Reworking a two-helix minibinder against a Nocardia DUF4913 protein

The starting design was a 66-residue minibinder with two helices laid against a DUF4913 domain-containing protein from Nocardia. No experiments stand behind any of this; the structures and binding outcomes are all computed.

Target sequence: MPDTRWRTTDTDQPRPALEYPSLGDFVHEFLVYSYARQVTDTHERVWCPQWWKHPEALHRLHTLWRTYEELRATGPLGVSAWWCDHADLHMPKLLDPDGCFKFCSARTGHKDLLQPLPVDEAPAELFTPMPPAAAPAA

Starting binder: QEPFTPEELEYARLYEEMFEYYREKRAKAKAKGGDDSREVRYYEYILRMIEEDFEEFMERRRERRQ

Modelled complex:
């Protein structure tokens, strides 16, 4: 299989058409209408109108887009699975008032105030032979 | 090749905003920690993801015109 699960292995066959050809189409033309919720500045549900400025939102919404496109093609069970297994798991995390949109709101827009989780350096490589995902280098 | 429709242009502009935002984040990270810092590598990863999405958008646009 190619690097995506919705691409075919046959080079001469056209890929199935996307209902939403880009992430922006998916979010702005489908998701915000289909997952409409009351949002507030601080309680229960918060949302950032410039959602793309949050790496977590990019990743979660990208996943929602790609799984929607794959699953809708399988019929009503696929659409149900998309809601139950994907939308209902990712959207509450994004809308969590303590989540990535915490300092943002529909009223005030995007505030770039969250910081990366803090880390200490590992004591030595001999204790953790894990691959160096982002080891500090010179 | 062919001009963007208004809808295509709207979403191409969104990709442009994403690129501009994360390129600026990378530039600030370079100024703070150098060209090969963890933060720079993180934003380079984000920029690659956006670029792959945009390239696929353009590829699929060409396919639709066939």
């Amino acid at each position: 299989m190619p690097d995506t699960r919705w691409r075919t292995t046959d080079t001469d066959q056209p890929r199935p058409a996307l209902e939403y050809p880009s992430l922006g189409d998916f979010v702005h033309e489908f998701l915000v209408y289909s997952y409409a919720r009351q949002v507030t500045d601080t309680h229960e549900r918060v949302w950032c109108p410039q959602w793309w400025k949050h790496p977590e939102a990019l990743h979660r919404l990208h996943t929602l887009w790609r799984t929607y496109e794959e699953l809708r093609a399988t019929g009503p069970l696929g659409v149900s699975a998309w809601w139950c297994d994907h939308a209902d798991l990712h959207m509450p995390k994004l809308l969590d008032p303590d989540g990535c949109f915490k300092f943002c709101s529909a009223r005030t827009g995007h505030k770039d105030l969250l910081q990366p989780l803090p880390v200490d350096e590992a004591p030595a490589e001999l204790f953790t032979p894990m691959p160096p995902a982002a080891a500090p280098a010179a | 090749q062919e001009p963007f429709t208004p809808e295509e242009l709207e979403y191409a502009r969104l990709y442009e905003e994403m690129f501009e935002y994360y390129r600026e984040k990378r530039a600030k990270a370079k100024a703070k920690g150098g060209d090969d810092s963890r933060e720079v590598r993180y934003y380079e990863y984000i920029l690659r993801m956006i670029e792959e999405d945009f390239e696929e958008f353009m590829e699929r646009r060409r396919e639709r015109r066939q």

On the binder's first helix, Tyr11 lay across target Gly24, Asp25, His28 and Glu29, while Leu14, Met18 and Tyr22 covered the stretch from target Trp51 to Lys53. The second helix ran past target Pro55, Leu58, His59 and His62 toward a loop carrying Arg15. Each variant was compared with the parent, meaning the best design up to that point.

The first variant combined L47V and F57Y, and its predicted annotation was affinity-enhancing. Binder position 47 made no lasting contact either way, and Tyr57 rested against target Pro21 and Ser22 just as the phenylalanine had. Binder Glu17 picked up target Trp52, but the contacts offered little explanation beyond that. Both substitutions were carried forward.

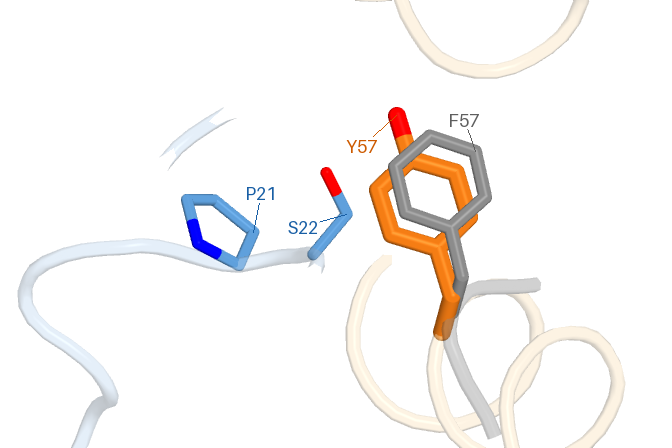
F57Y beside target Pro21 and Ser22, with the old side chain gray, the new one orange and target residues blue. The close-ups each come from a single predicted structure, whose polar contacts are dashed; some don't hold up in repeat predictions, and the text doesn't count them.

My read on E7R, D53E and R60Y was a gain in predicted affinity. Binder Glu7 had sat near acidic target Asp25 and Glu29, whereas Arg7 formed a salt bridge with Asp25. The longer Glu53 kept the hydrogen bond to target His62 and also reached Arg66. Tyr60 removed a positive charge near target Arg15 and Arg66, lay against Arg15, Leu18 and Pro21, and hydrogen-bonded to the Leu18 backbone. Better charge matching plausibly helped at each site, and all three entered the parent.

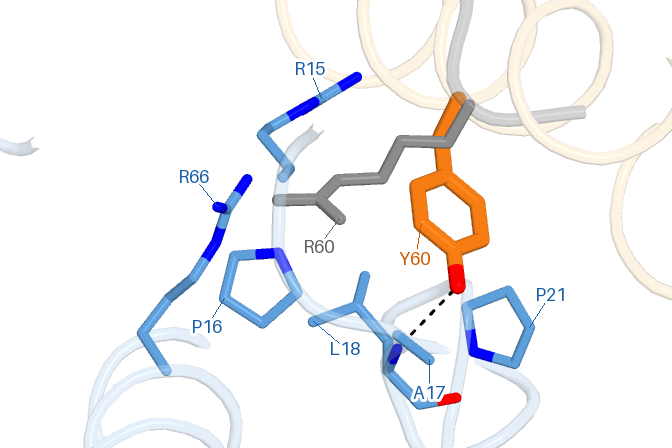
R60Y with target Arg15, Pro16, Ala17, Leu18, Pro21 and Arg66.

After Y21E, E53Y and R64M, the modelled affinity was far lower. Binder Glu21 paired with target Lys53 but also approached the like-charged Asp112. Tyr53 still touched target His62 but gave up the hydrogen bond and the Arg66 salt bridge, and Met64 lost the arginine's hydrogen bonds to the backbone of target Arg15 and Pro16. Those polar losses probably outweighed the new pairing.

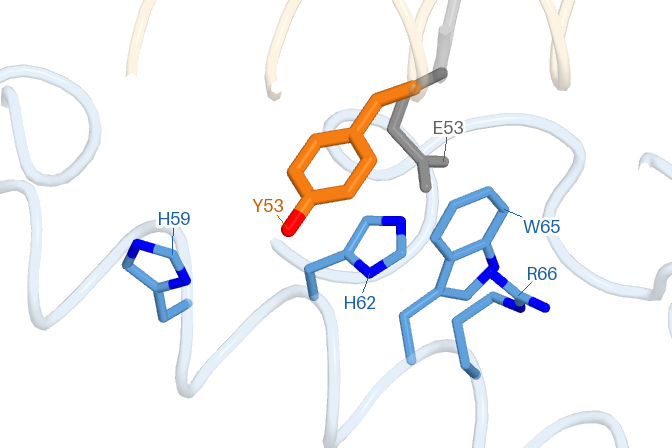
E53Y with target His59, His62, Trp65 and Arg66.

R7Y, Y42N and E53V together came out as strongly affinity-reducing in the prediction. The binder could not be placed reliably, so there were no new contacts to read. The variant had removed the charges pairing with target Asp25 and Arg66, along with the ring against target Pro55, and any of these could have mattered.

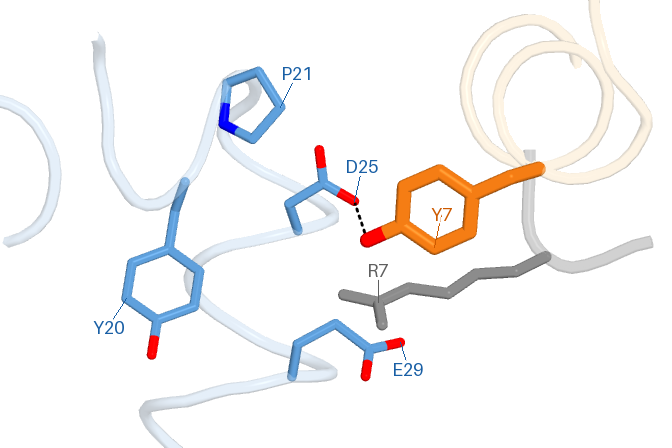
R7Y with target Tyr20, Pro21, Asp25 and Glu29.

I read E17R, Y21F and I46T as a large loss in predicted affinity. Binder Phe21 kept the contact with target Lys53, but Arg17 only grazed Trp52, and the smaller, polar Thr46 hardly reached His59, which the isoleucine had leaned against. Binder Tyr22 also lost its Pro55 contact and its hydrogen bond to the His54 backbone, suggesting a looser fit in this region.

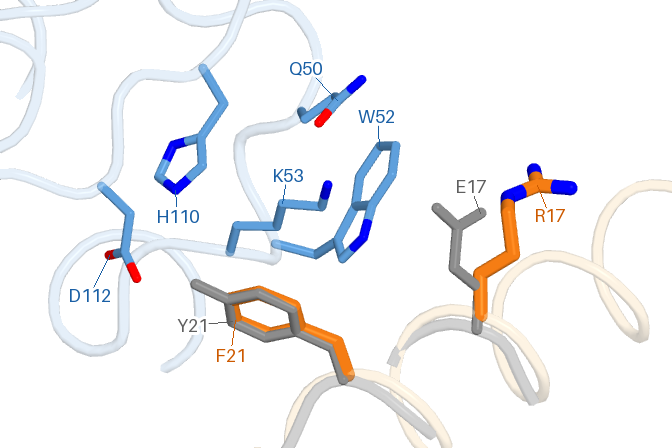
Y21F and E17R with target Gln50, Trp52, Lys53, His110 and Asp112.

After R7V, Y15R and E17L, computed affinity fell sharply, and no dependable binding arrangement emerged. In the parent, binder Arg7 had paired with target Asp25, Tyr15 had touched Ser22 and hydrogen-bonded to the Leu23 backbone, and Glu17 had met Trp52. Changing them together may have unseated the first helix.

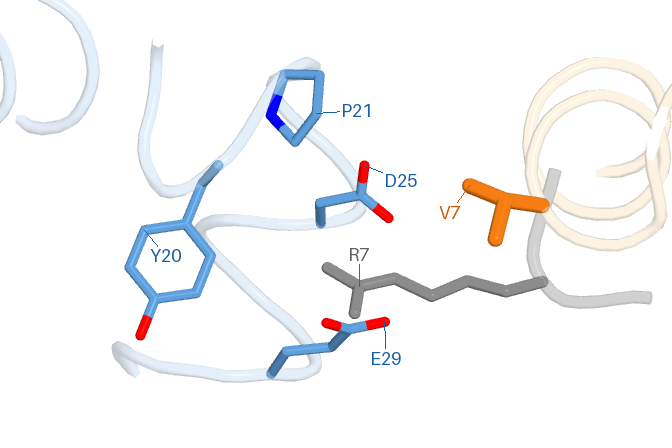
R7V with target Tyr20, Pro21, Asp25 and Glu29.

The predicted annotation for L14M and E56Y was strongly affinity-reducing. Binder Met14 added target Gly24 and His28 to the leucine's contacts with Trp51 and Trp52, and Tyr56 spread over target Arg15, Leu18 and Arg66. However, the Glu56 salt bridge to Arg66 disappeared, and binder Met18 lost Trp51. The cause was unclear, but touching more residues did not mean a better prediction.

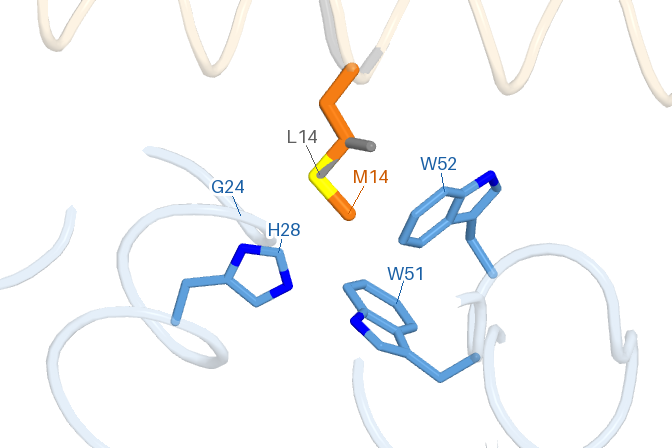
L14M with target Gly24, His28, Trp51 and Trp52.

My read on Y11W and E17A was a loss in modelled affinity. Binder Trp11 covered the same target residues as the tyrosine, but its hydrogen bond went to Asp25 instead of Glu29, and binder Arg7 no longer lay against Glu29. Ala17 scarcely reached target Trp52. Either the altered ring fit or the shortened side chain could have been responsible.

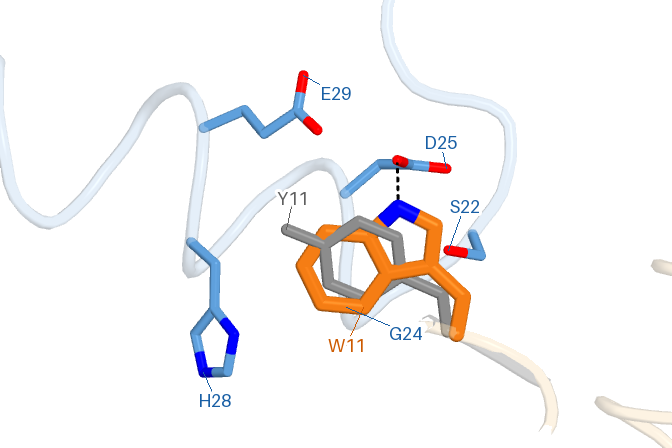
Y11W with target Ser22, Gly24, Asp25, His28 and Glu29.

After L14A, Y22S and E59D, predicted affinity was much lower, with no trustworthy placement of the binder. Binder Glu59 had only brushed target Arg15, so the other two looked likelier causes. Leu14 had covered target Trp51 and Trp52, while Tyr22 had rested on Lys53 and Pro55 and hydrogen-bonded to the backbone from Trp52 to His54. Alanine and serine were presumably too short to replace them.

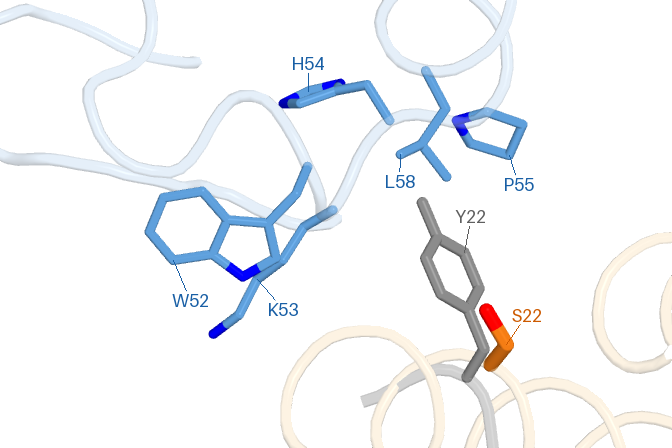
Y22S with target Trp52, Lys53, His54, Pro55 and Leu58.

Y45L, I46M and E56R were annotated as roughly affinity-neutral in the prediction. Binder Leu45 let go of target His59, while Met46 kept that residue and added Pro55 and Leu58. Arg56 turned the salt bridge with target Arg66 into a like-charge encounter, but gained Trp65 and a hydrogen bond to the Pro21 backbone. Gains and losses may have cancelled, so the salt bridge did not appear indispensable. The parent stayed unchanged.

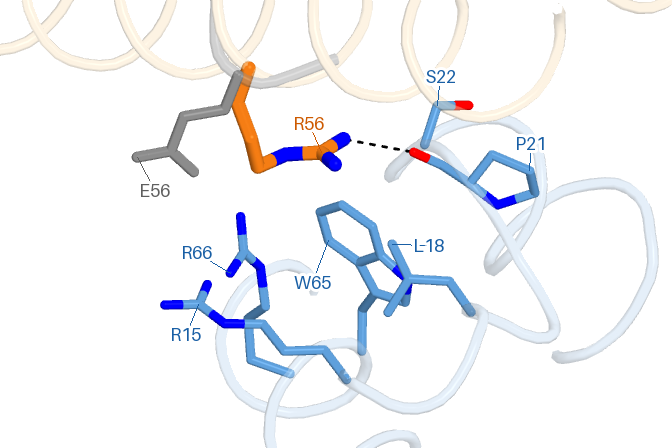
E56R with target Arg15, Leu18, Pro21, Ser22, Trp65 and Arg66.

I read E16I, Y42F and M49F as a gain in computed affinity. Binder position 16 stayed clear of the target, and Phe42 kept the Pro55 contact without a hydroxyl. Phe49 extended the methionine's coverage of target Leu58 and His59 to His62. A broad ring against those histidines was an attractive explanation, though it was not tested alone. Binder Tyr15 and Arg61 also gained target Leu23 and Pro21, respectively, while Leu14 lost Trp51. This variant became the parent.

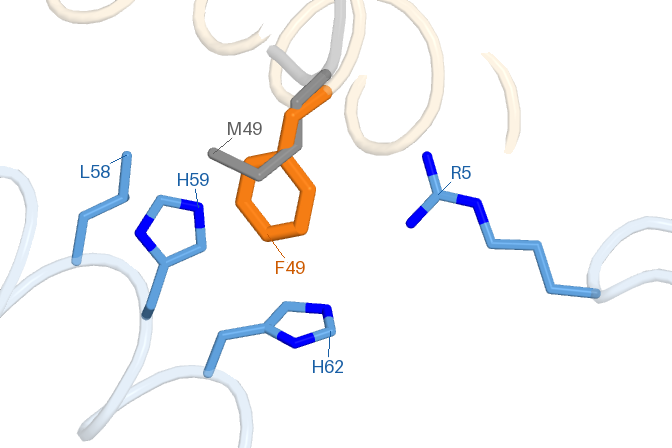
M49F with target Arg5, Leu58, His59 and His62.

After E17K, Y21F and E63W, the expected affinity was about the same. Binder Lys17 left target Trp52, Phe21 stayed against Lys53, and Trp63 exchanged a salt bridge with Arg15 for contact with Trp6. Since Y21F was tolerated here, I46T or E17R looked more suspect in the earlier loss, although the parents differed. None of these was kept.

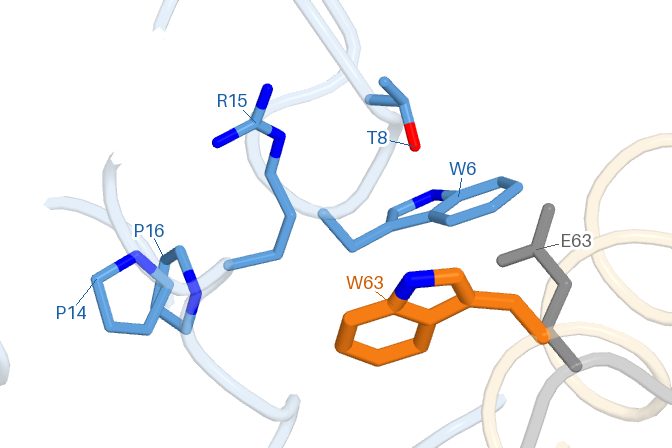
E63W with target Trp6, Thr8, Pro14, Arg15 and Pro16.

The predicted annotation for R7F, Y22A and R38Q was strongly affinity-reducing. Binder Phe7 and Gln38 gave up the salt bridges to target Asp25 and Glu121, and Ala22 retained none of the tyrosine's contacts from Trp52 to Pro55. Binder Tyr15 also slipped off target Leu23. New contacts from binder Tyr45 to target His59 and Glu56 to target Arg15 apparently could not compensate.

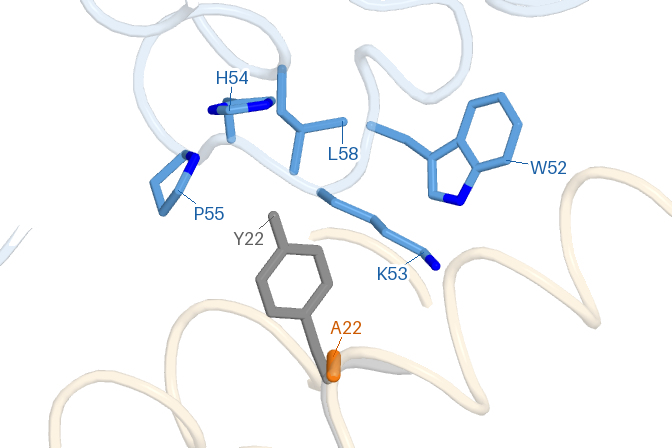
Y22A with target Trp52, Lys53, His54, Pro55 and Leu58.

My read on Y11E, Y15M and E53L was a drop in predicted affinity. Binder Glu11 found hydrogen bonds to target Ser22 and the Asp25 backbone, but lost His28 and Glu29 and put a negative charge beside Asp25. Met15 lost target Leu23 and only skimmed Ser22. Leu53 still touched target His62 but could neither hydrogen-bond to it nor pair with Arg66.

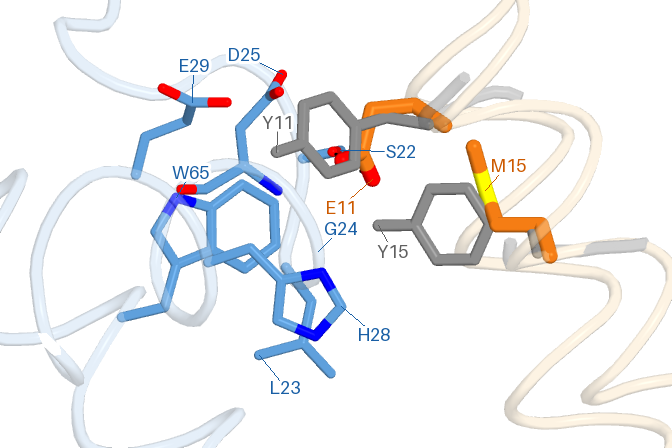
Y11E and Y15M with target Ser22, Leu23, Gly24, Asp25, His28, Glu29 and Trp65.

After Y21I and R38W, modelled affinity was far lower. Binder Ile21 still met target Lys53, but Trp38 made no stable contact where the arginine had paired with Glu121. Elsewhere, binder Arg7 switched from target Asp25 to Glu29, and Met18 lost Trp51. The missing Glu121 salt bridge was a plausible cause, as was losing the flat ring at position 21.

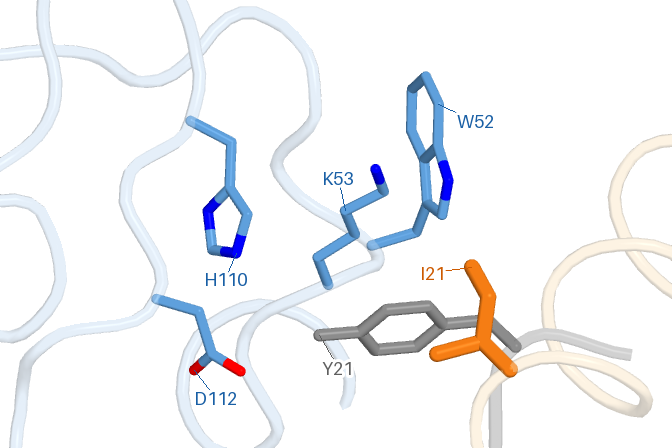
Y21I with target Trp52, Lys53, His110 and Asp112.

Y22W, E53W and E56H came out as strongly affinity-reducing in the prediction. Binder Trp22 still lay against target Lys53 and Pro55, but of the backbone hydrogen bonds it kept only the one to Trp52. Trp53 retained the hydrogen bond to target His62 and reached Leu23, while His56 made only glancing contacts. Neither paired with target Arg66, so the larger rings probably cost more in polar interactions than they returned.

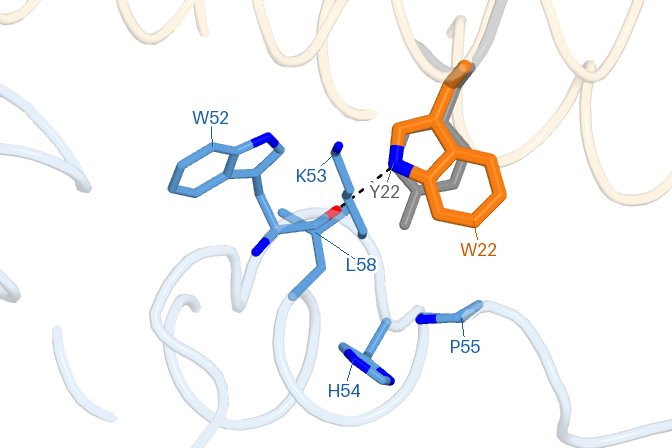
Y22W with target Trp52, Lys53, His54, Pro55 and Leu58.

I read Y11D and E59M as a loss in predicted affinity. Binder Asp11 gave up the tyrosine's broad contact and its hydrogen bond to target Glu29, touching only Ser22 and sitting near the like-charged Asp25. Met59 drew back from target Arg15. As with Y11E, an acid seemed a poor match for an already acidic patch.

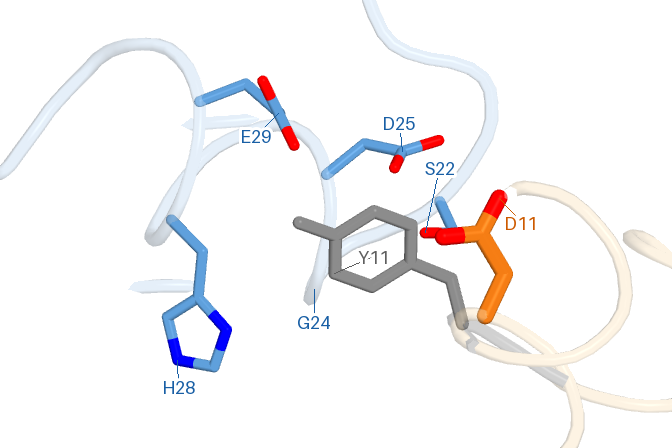
Y11D with target Ser22, Gly24, Asp25, His28 and Glu29.

The best design overall was the variant that introduced E16I, Y42F and M49F, on top of L47V, F57Y, E7R, D53E and R60Y. It was predicted to bind far better than the start, with a confidently modelled interface.

Final binder: QEPFTPRELEYARLYIEMFEYYREKRAKAKAKGGDDSREVRFYEYIVRFIEEEFEEYMEYRRERRQ

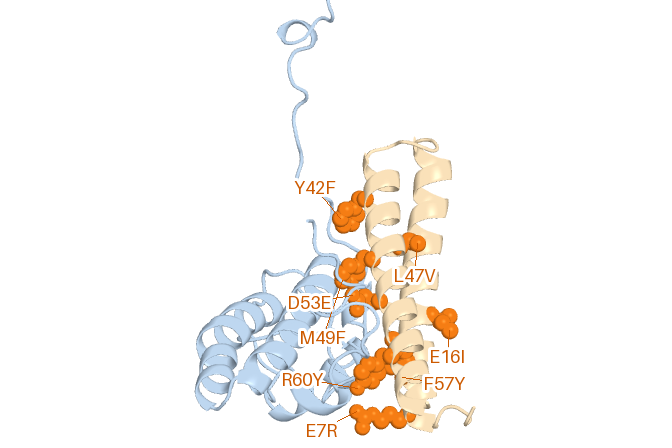
The whole final complex, with the target pale blue, the binder pale orange and side chains that differ from the start as orange spheres.

No substitution was tested alone, so the preferences are inferred from combinations. On the binder's first helix, the predictions favored arginine at 7 and tyrosine at 11 against target Asp25 and Glu29, tyrosine at 15 by the Leu23 backbone, and tyrosine at 22 along Trp52 to Pro55. The best design also kept nonpolar Leu14 and Met18 over the target's tryptophans, and a ring at 21 against Lys53.

On the second helix, the predictions favored arginine at 38 for target Glu121, phenylalanine at 42 and 49 over the surface from Pro55 to His62, glutamate at 53 for His62 and Arg66, and tyrosines at 57 and 60 around Pro21. Binder Arg64 held the target loop's backbone, while positions 17, 56 and 63 tolerated some change. The predictions disfavored variants that put an acid at 11, shortened the side chain at 22, removed the charge at 7, 38 or 53, or swapped tryptophan for the hydrogen-bonding tyrosines at 11 and 22.